# A nanobody against a bacterial DUF2185 protein

A tryptophan on one of the target's strands gave this site its most distinctive feature: a broad aromatic ring on a surface otherwise rich in acidic side chains. The target was a bacterial DUF2185 domain-containing protein, possibly a single domain of it, and the binder was a 120-residue nanobody. Nothing here was measured, as every structure was computed and every outcome inferred from those models.

Target sequence: MKYPFSEQQNTACIVCRHFMEGKRPALFVSHDDDGWWQFLCGDDNFEEDARIISIFEAFTLDETIGKLADLPCGCCAERETKDSEWSAFRAEE

Starting nanobody: EVQLVESGGGLVQAGGSLRLSCAASGFTISSSFSYWYRQAPGKEREWVAAITPGGDTAYADSVKGRFTISRDNSKNTVYLQMNSLKPEDTAVYYCNVREFRLRGRGKSYWGQGTQVTVSS

Computed backbone of the complex, before any changes:
Amino acid sequence: MKYPFSEQQNTACIVCRHFMEGKRPALFVSHDDDGWWQFLCGDDNFEEDARIISIFEAFTLDETIGKLADLPCGCCAERETKDSEWSAFRAEE
Amino acid sequence: EVQLVESGGGLVQAGGSLRLSCAASGFTISSSFSYWYRQAPGKEREWVAAITPGGDTAYADSVKGRFTISRDNSKNTVYLQMNSLKPEDTAVYYCNVREFRLRGRGKSYWGQGTQVTVSS
Repeated sequence: MKYPFSEQQNTACIVCRHFMEGKRPALFVSHDDDGWWQFLCGDDNFEEDARIISIFEAFTLDETIGKLADLPCGCCAERETKDSEWSAFRAEE
Repeated sequence: EVQLVESGGGLVQAGGSLRLSCAASGFTISSSFSYWYRQAPGKEREWVAAITPGGDTAYADSVKGRFTISRDNSKNTVYLQMNSLKPEDTAVYYCNVREFRLRGRGKSYWGQGTQVTVSS
């Protein structure tokens, strides 16, 4: 599958440890108003679980995040399971 | 009330070093994402460095190997050590912190900035 994000592949993003380690799927995604991406499992995460990897690495772990490549800054998306459709919405301020 | 106060900017010759500080009040640095950005005259603001609540770090390619972000939780302060400075590093440097949230976007706060000028 072709890398669909407009950012360069080596662009940094935030993930949770559980997603990075392959233990849980990405279920909550944020494209922050400062341009940072977050790909999170959306469950029982704590501050110490945050990690930084490349967007390409995150995409390799779960190619279904690529469906959100056009998610605007300031928006989030979530889904109930890896097989569910993403539901996008503007982030609460 | 949240305040972020940057300090440590100044004029330095190329090849020199500066250490920037961002002291936070009303906000806990240890549980937040901390960033440094910079903006040169006539250019867009660009990201420079990040540190996660867990201490993981990342850098823009233009500063990698020369700049180091760090945090002192006991002083509620984040730092940017800038070595081997170049005229191209001349900019106003901004501290930015963002709350961790399990879901959704955490609140983001900005400092007023500190000027760094690197002469050739």

Residues are numbered sequentially along each chain, without an antibody numbering scheme. In the starting model, the binder's Y35, W47 and A50 gathered around that tryptophan, the target's W36. CDR2 lay along the target's A50 and I52, while CDR3 brought arginines to the target's D32, D33, E78 and E93. Each variant made one change to the running best and was compared with it.

## CDR3 and the neighbouring CDR1

The change R103N, in CDR3, was predicted to be tolerated, and the running best stayed as it was. The arginine had rested against the target's F28 and formed a salt bridge with E78. Asparagine instead lay against the target's G42 and hydrogen-bonded to its backbone, while the binder's S31 lost contact with the target's E47. The salt bridge therefore seemed replaceable.

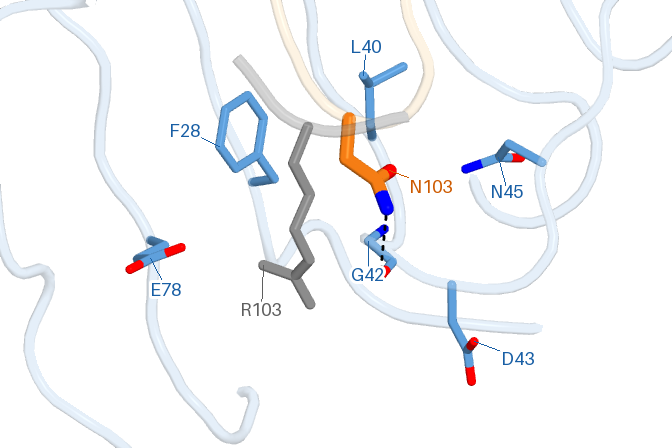
R103N near the target's F28, G42 and E78, with the old side chain in gray, the new one in orange and target residues in blue. Only one of the repeated predictions is pictured each time, with dashes for its possible hydrogen bonds; the description keeps to bonds found in a majority of the models.

F33T, in CDR1, brought a predicted loss and was dropped. Phenylalanine had covered the target's I14 and A50, whereas the short threonine only grazed I14. Elsewhere, the binder's R98 gained a salt bridge to the target's D34, and its F100 reached the target's L40. These additions apparently could not make up for uncovering a hydrophobic patch.

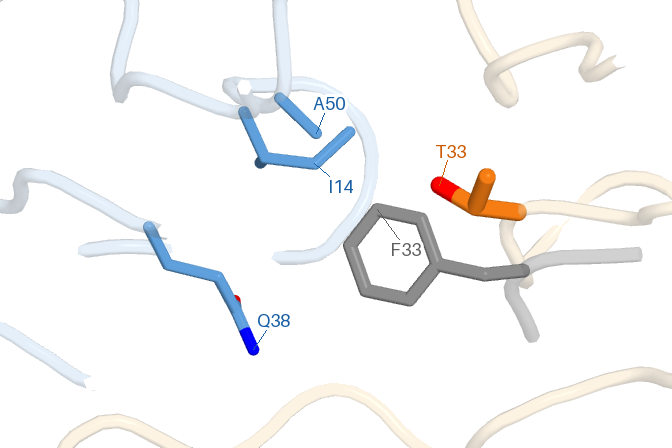
F33T beside the target's I14, Q38 and A50.

With F100H, in CDR3, the design ranked higher and became the running best. Phenylalanine had leaned on the target's N45, F46 and E47, while histidine made only faint contact with Q38 and L40. The binder's R98 added a salt bridge to the target's D34. Its R105 gained a backbone hydrogen bond with the target's E92, but lost packing against D33 and a salt bridge to E93. A smaller, more polar ring may have let the loop settle more favorably, although its own contacts did not explain the gain.

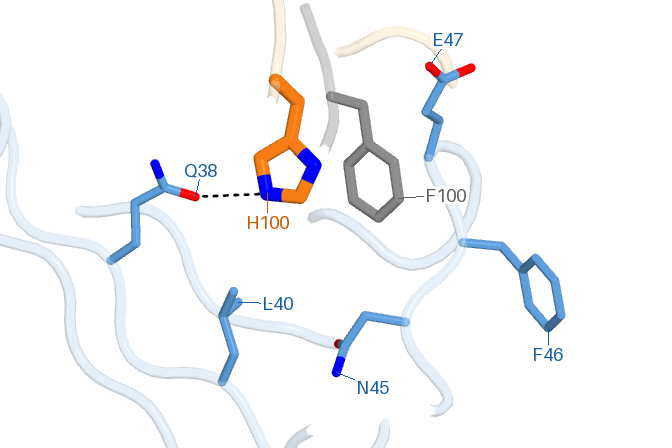
F100H among the target's Q38, L40, N45, F46 and E47.

R101N, the adjacent CDR3 change, was predicted to be damaging and was not kept. Arginine had just brushed the target's E93, and asparagine just brushed Q38. The backbone hydrogen bond between the binder's R105 and the target's E92 disappeared. Even with little direct contact, the arginine may have supported the loop's shape or supplied useful positive charge near an acidic surface.

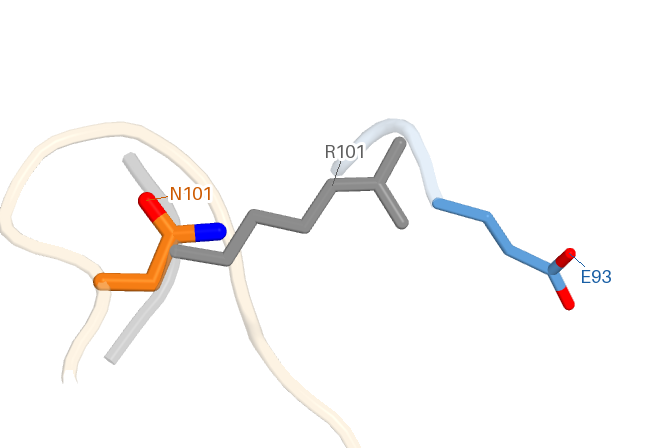
R101N with the target's E93.

R98K, at the base of CDR3, gave a predicted gain and joined H100 in the running best. Lysine formed salt bridges with the target's D32 and D34, just as arginine had, so the contacts offered no explanation. Its compact ammonium group may simply have fitted between the carboxylates more comfortably than a wide, flat guanidinium group.

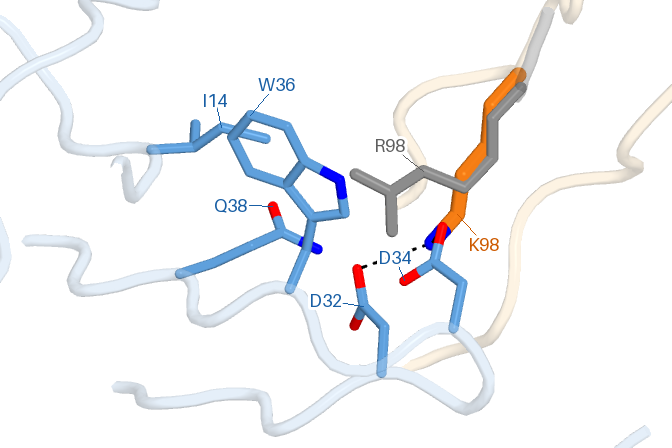
R98K near the target's D32, D34, W36 and Q38.

## CDR2 and the surroundings of the tryptophan

T52W, in CDR2, ranked far lower and was discarded. Threonine had sat against the target's A50 and I52, and tryptophan extended that contact to I14 and R51. The binder's F33, however, moved from the target's I14 to E47, its P53 left E47, and its Y37 lost a hydrogen bond to the target's W36. New contacts from the binder's R101 to the target's W36 and E47 did not compensate. The large ring probably displaced neighbours that were already well seated.

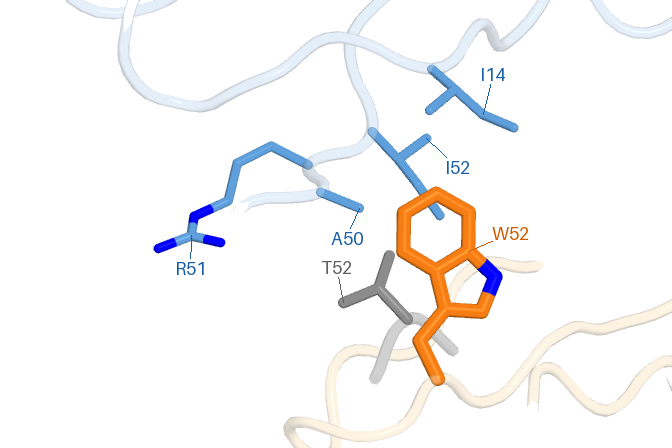
T52W against the target's I14, A50, R51 and I52.

G54K, also in CDR2, was predicted to be severely damaging and was set aside. Glycine had lain lightly against the target's E47 and E48, acids that might seem to invite a lysine. In the model, though, the new positive charge ended up near the target's R51. The binder's D56 gained a salt bridge to R51 but lost its hydrogen bond to the backbone of I52, and the binder's T52 left the target's A50. Charge repulsion and the loss of glycine's backbone freedom could both have contributed.

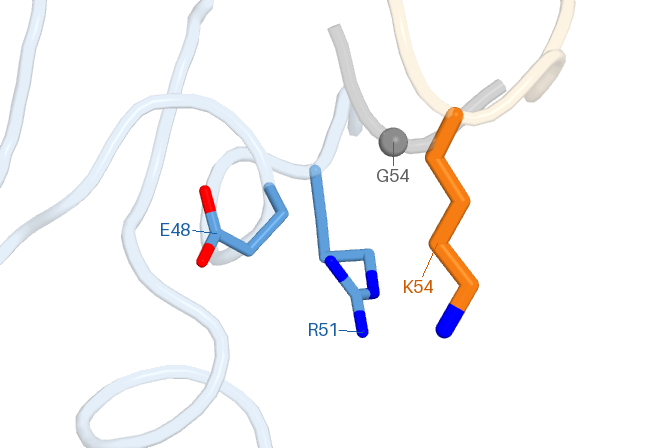
G54K near the target's E48 and R51.

Y35K, in CDR1, produced a large predicted loss and was rejected. Tyrosine had rested against the target's W36. With lysine, the nanobody could not be placed reliably on the target, so no new contacts could be read. A flexible, charged chain was presumably a poor substitute for a ring against the tryptophan.

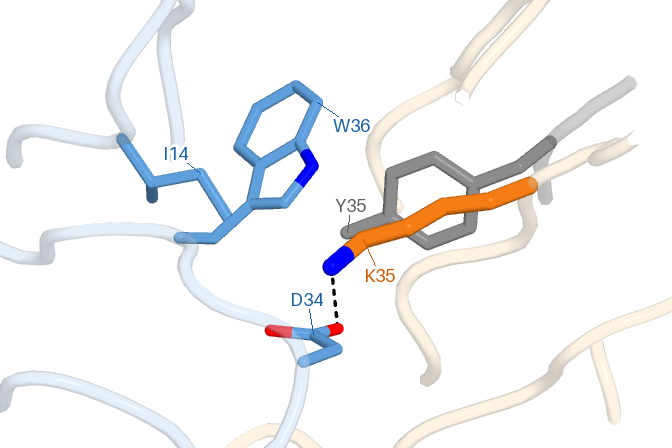
Y35K with the target's I14, D34 and W36.

## The outer stretch of CDR3

R103W left the ranking essentially unchanged and was not adopted. Tryptophan gave up the arginine's salt bridge to the target's E78, kept contact with F28 and spread over L40, G42 and N45. The binder's R101 and L102 gained backbone hydrogen bonds to the target's E47, and its K98 settled against the target's D34. As with asparagine, a different set of contacts appeared to serve about equally well.

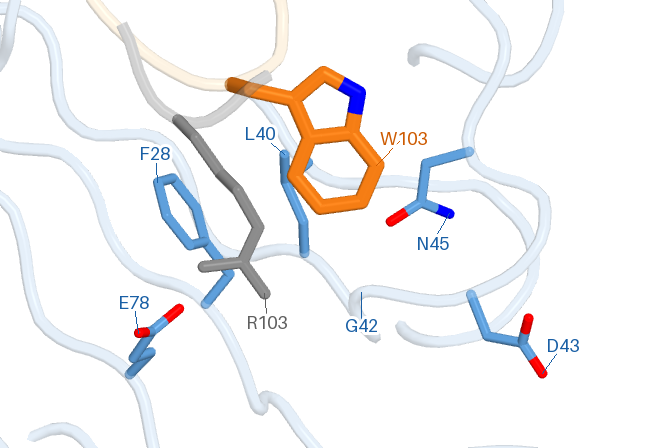
R103W among the target's F28, L40, G42, N45 and E78.

The change R105L was predicted to be tolerated, leaving the running best in place. Arginine had made a salt bridge with the target's D33 and a hydrogen bond to the backbone of E93. Leucine nestled among the target's D32, D33, G74 and A91, and the binder's H100 gained contact with the target's F46. Close nonpolar packing seemed able to stand in for the charge.

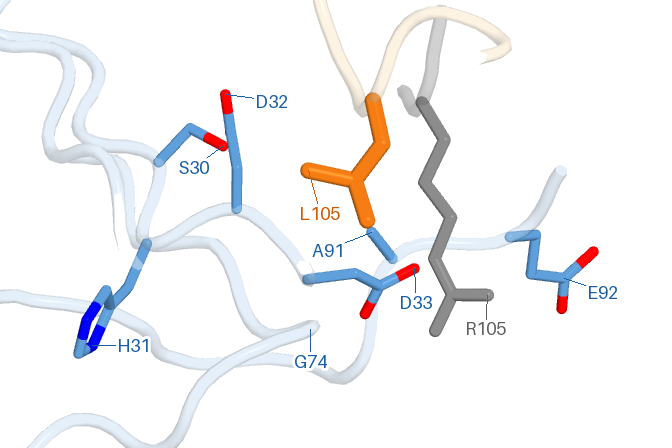
R105L near the target's D32, D33, G74 and A91.

R105F ranked lower, and arginine was retained. The salt bridge to the target's D33 and the hydrogen bond to E93 were again lost, but the ring lay against D32 and Q38. The binder's D56 also parted from the target's R51. Since leucine had managed without a charge, shape was the likelier problem: the rigid ring did not take up the space beside the target's G74 and A91.

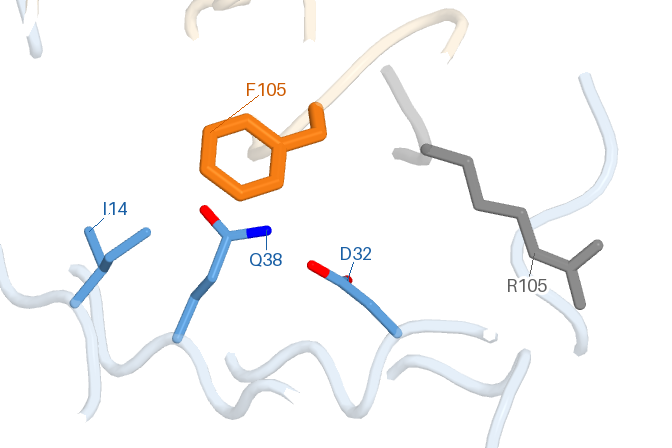
R105F near the target's I14, D32 and Q38, with the old binder laid onto the new pose.

## CDR2 along the strand from A50 to I52

D56A, in CDR2, was predicted to be strongly advantageous and entered the running best alongside K98 and H100. Aspartate had pressed against the target's R51 and hydrogen-bonded to the backbone of I52, whereas alanine only skimmed A50 and R51. The new contacts appeared elsewhere. The binder's G54 formed a backbone-to-backbone hydrogen bond with the target's E47, and the binder's F33 and H100 both met the target's F46. Trimming the side chain probably let the nanobody seat more closely against that helix, and shedding a negative charge near an acidic target may also have helped.

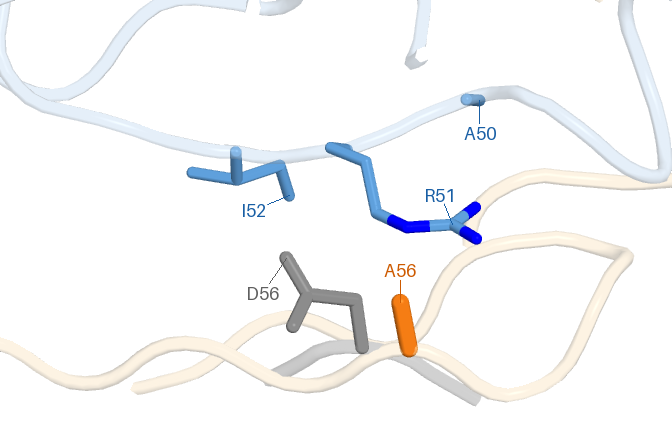
D56A beside the target's A50, R51 and I52.

A58V, further along CDR2, led to a large predicted loss and was not carried forward. Valine touched the target's I52, as alanine had. The binder's T52 and L102 picked up contacts with the target's R51 and N45, respectively. But the binder's F33 and H100 both left the target's F46, and its G54 lost the backbone bond to E47. The added methyl groups seemed enough to wedge the binder away from the helix.

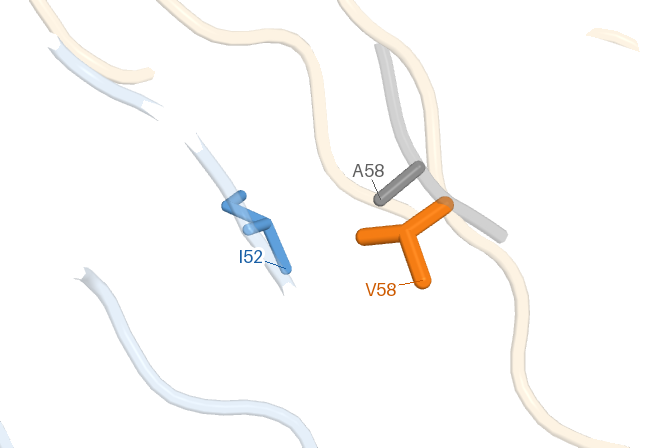
A58V against the target's I52.

With A56M, the design ranked far lower, so alanine stayed. Methionine turned a glancing contact with the target's A50 and R51 into firm packing against R51. Meanwhile the binder's F33 lost the target's F46, its G54 lost the backbone bond to E47, and its H100 lost a hydrogen bond to Q38. Methionine is uncharged, so this suggested that alanine's advantage depended on its small size and not merely on the removal of an acid.

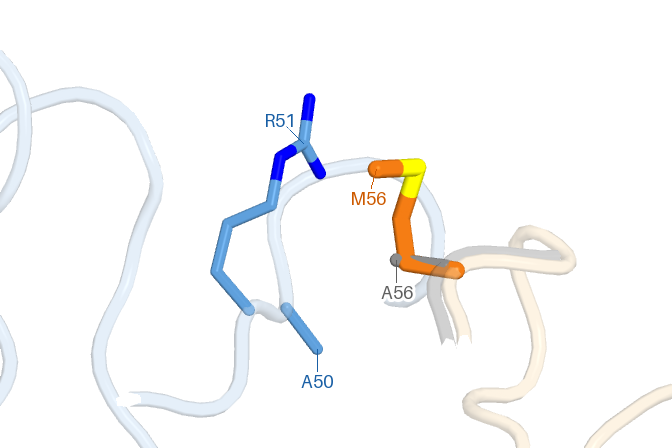
A56M beside the target's A50 and R51.

## The E47 helix and the surrounding surface

S31N, in CDR1, brought neither a predicted gain nor a loss, and serine remained. Both side chains made only marginal contact with the target's E47, and nothing else shifted appreciably. This peripheral position appeared to accept either small polar residue.

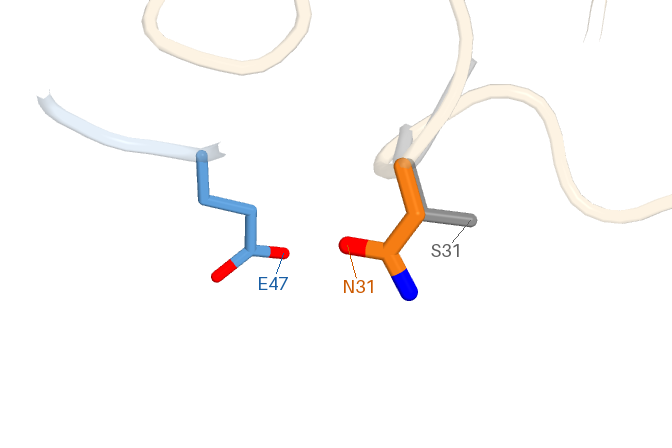
S31N near the target's E47.

H100R, in CDR3, was predicted to be highly damaging and was discarded. Histidine had by now been hydrogen-bonding to the target's Q38 and resting on F46. Arginine reached for a salt bridge with E47, and the nanobody took up an altered position. The binder's R101 moved onto the target's I14, D32 and D34, while its K98 lost the bridge to D32. The contacts of the binder's F33 with F46 and of G54 with E47 also went. The new ion pairs apparently came at the cost of the overall fit.

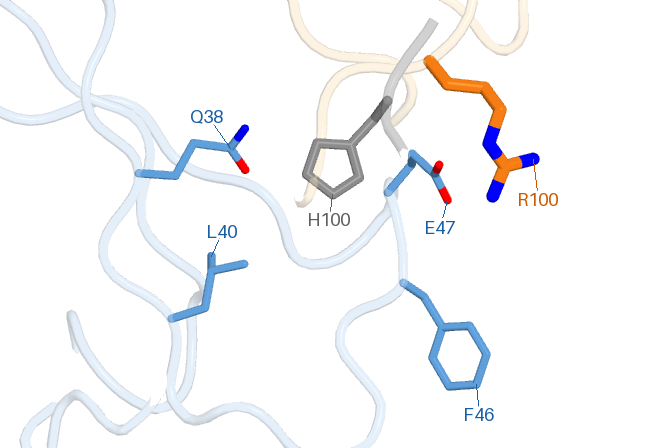
H100R among the target's Q38, L40, F46 and E47.

A50Y, in the binder's CDR2, ranked far lower and was dropped. Alanine had made only slight contact with the target's I52, and with tyrosine the modelling found no dependable arrangement of the complex. Because this position had bordered the target's W36 in the starting model, a large ring probably had no room there.

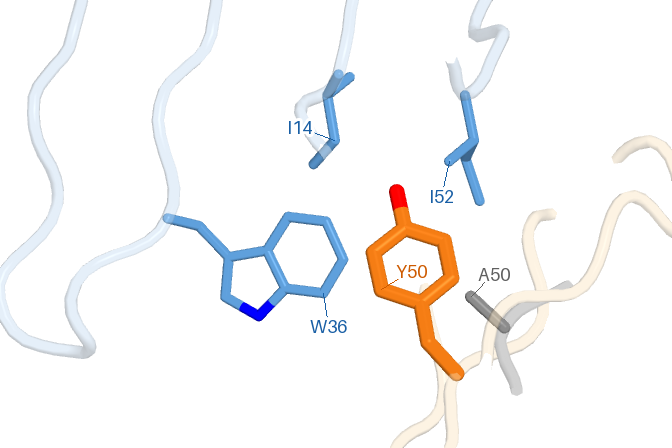
The binder's A50Y with the target's I14, W36 and I52.

R105P, in CDR3, resulted in a predicted loss and was not kept. In this running best, arginine lay against the target's D33 and A91, formed salt bridges with D33 and E93, and hydrogen-bonded to the backbone of G74, A91 and E92, despite the nearby positive charge of R90. Proline merely touched D32 and A91, and the binder shifted. Its H100 traded the target's Q38 for N45 and E47, its F33 left F46, and its L102 left F28. Given leucine's earlier tolerance, proline's constrained backbone and missing amide hydrogen may have mattered more than the lost charge.

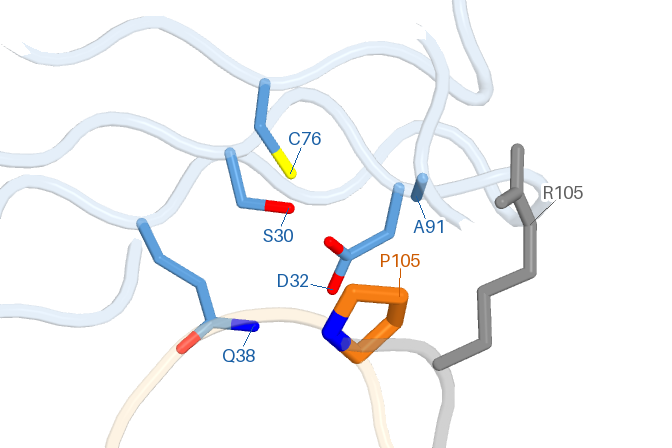
R105P near the target's D32, Q38 and A91, with the old binder laid onto the new pose.

P53Y, in CDR2, was predicted to be very damaging, and proline was retained. Both residues lay against the target's E47, so the contacts did not account for the result. Proline may have held the turn in a shape that presented the binder's G54 to the helix.

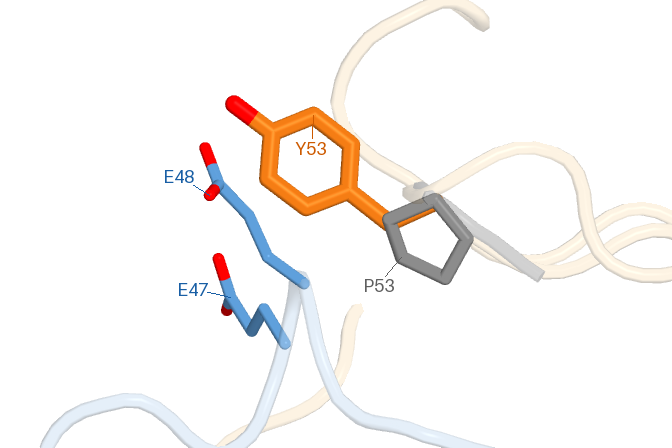
P53Y beside the target's E47 and E48.

## The complex as a whole

The best design overall carried D56A, R98K and F100H. It ranked far higher than the starting nanobody, and its interface was modelled with confidence.

Final nanobody: EVQLVESGGGLVQAGGSLRLSCAASGFTISSSFSYWYRQAPGKEREWVAAITPGGATAYADSVKGRFTISRDNSKNTVYLQMNSLKPEDTAVYYCNVKEHRLRGRGKSYWGQGTQVTVSS

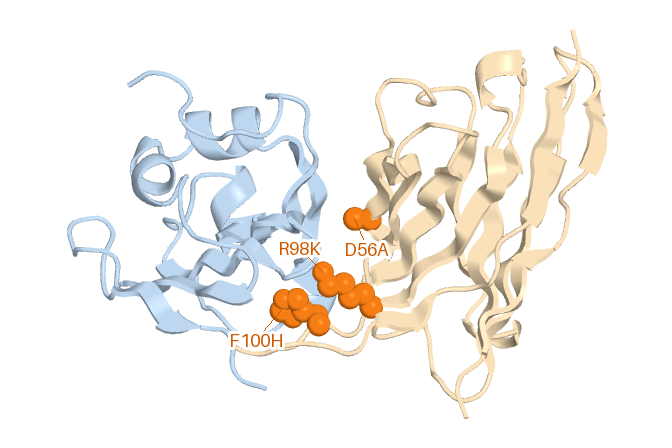
The final complex, with the target in pale blue, the binder in pale orange and the side chains that differ from the start as orange spheres.

## What this target wants from a binder

The predictions favored aromatic cover for the target's hydrophobic surface. The binder's Y35 and W47 lay against the target's W36, with Y37 adding a hydrogen bond, and the binder's F33 spanned the target's I14, F46 and A50. Lysine at binder position 35 and threonine at 33 were both disfavored.

In CDR2, they favored a compact surface: alanine at 50, 56 and 58, threonine at 52, and proline followed by glycine at 53 and 54. This arrangement allowed a backbone hydrogen bond to the target's E47. Every enlargement tried in this loop brought a large predicted loss, even when it added contacts.

In CDR3, they favored lysine at 98 for the target's D32 and D34, histidine at 100 for Q38 and F46, and arginine over asparagine at 101. Position 103 was permissive, and 105 accepted arginine or leucine but not phenylalanine or proline. Above all, the models argued against bulk in CDR2 and against adding positive charge at 54 or 100 simply because acids lay nearby.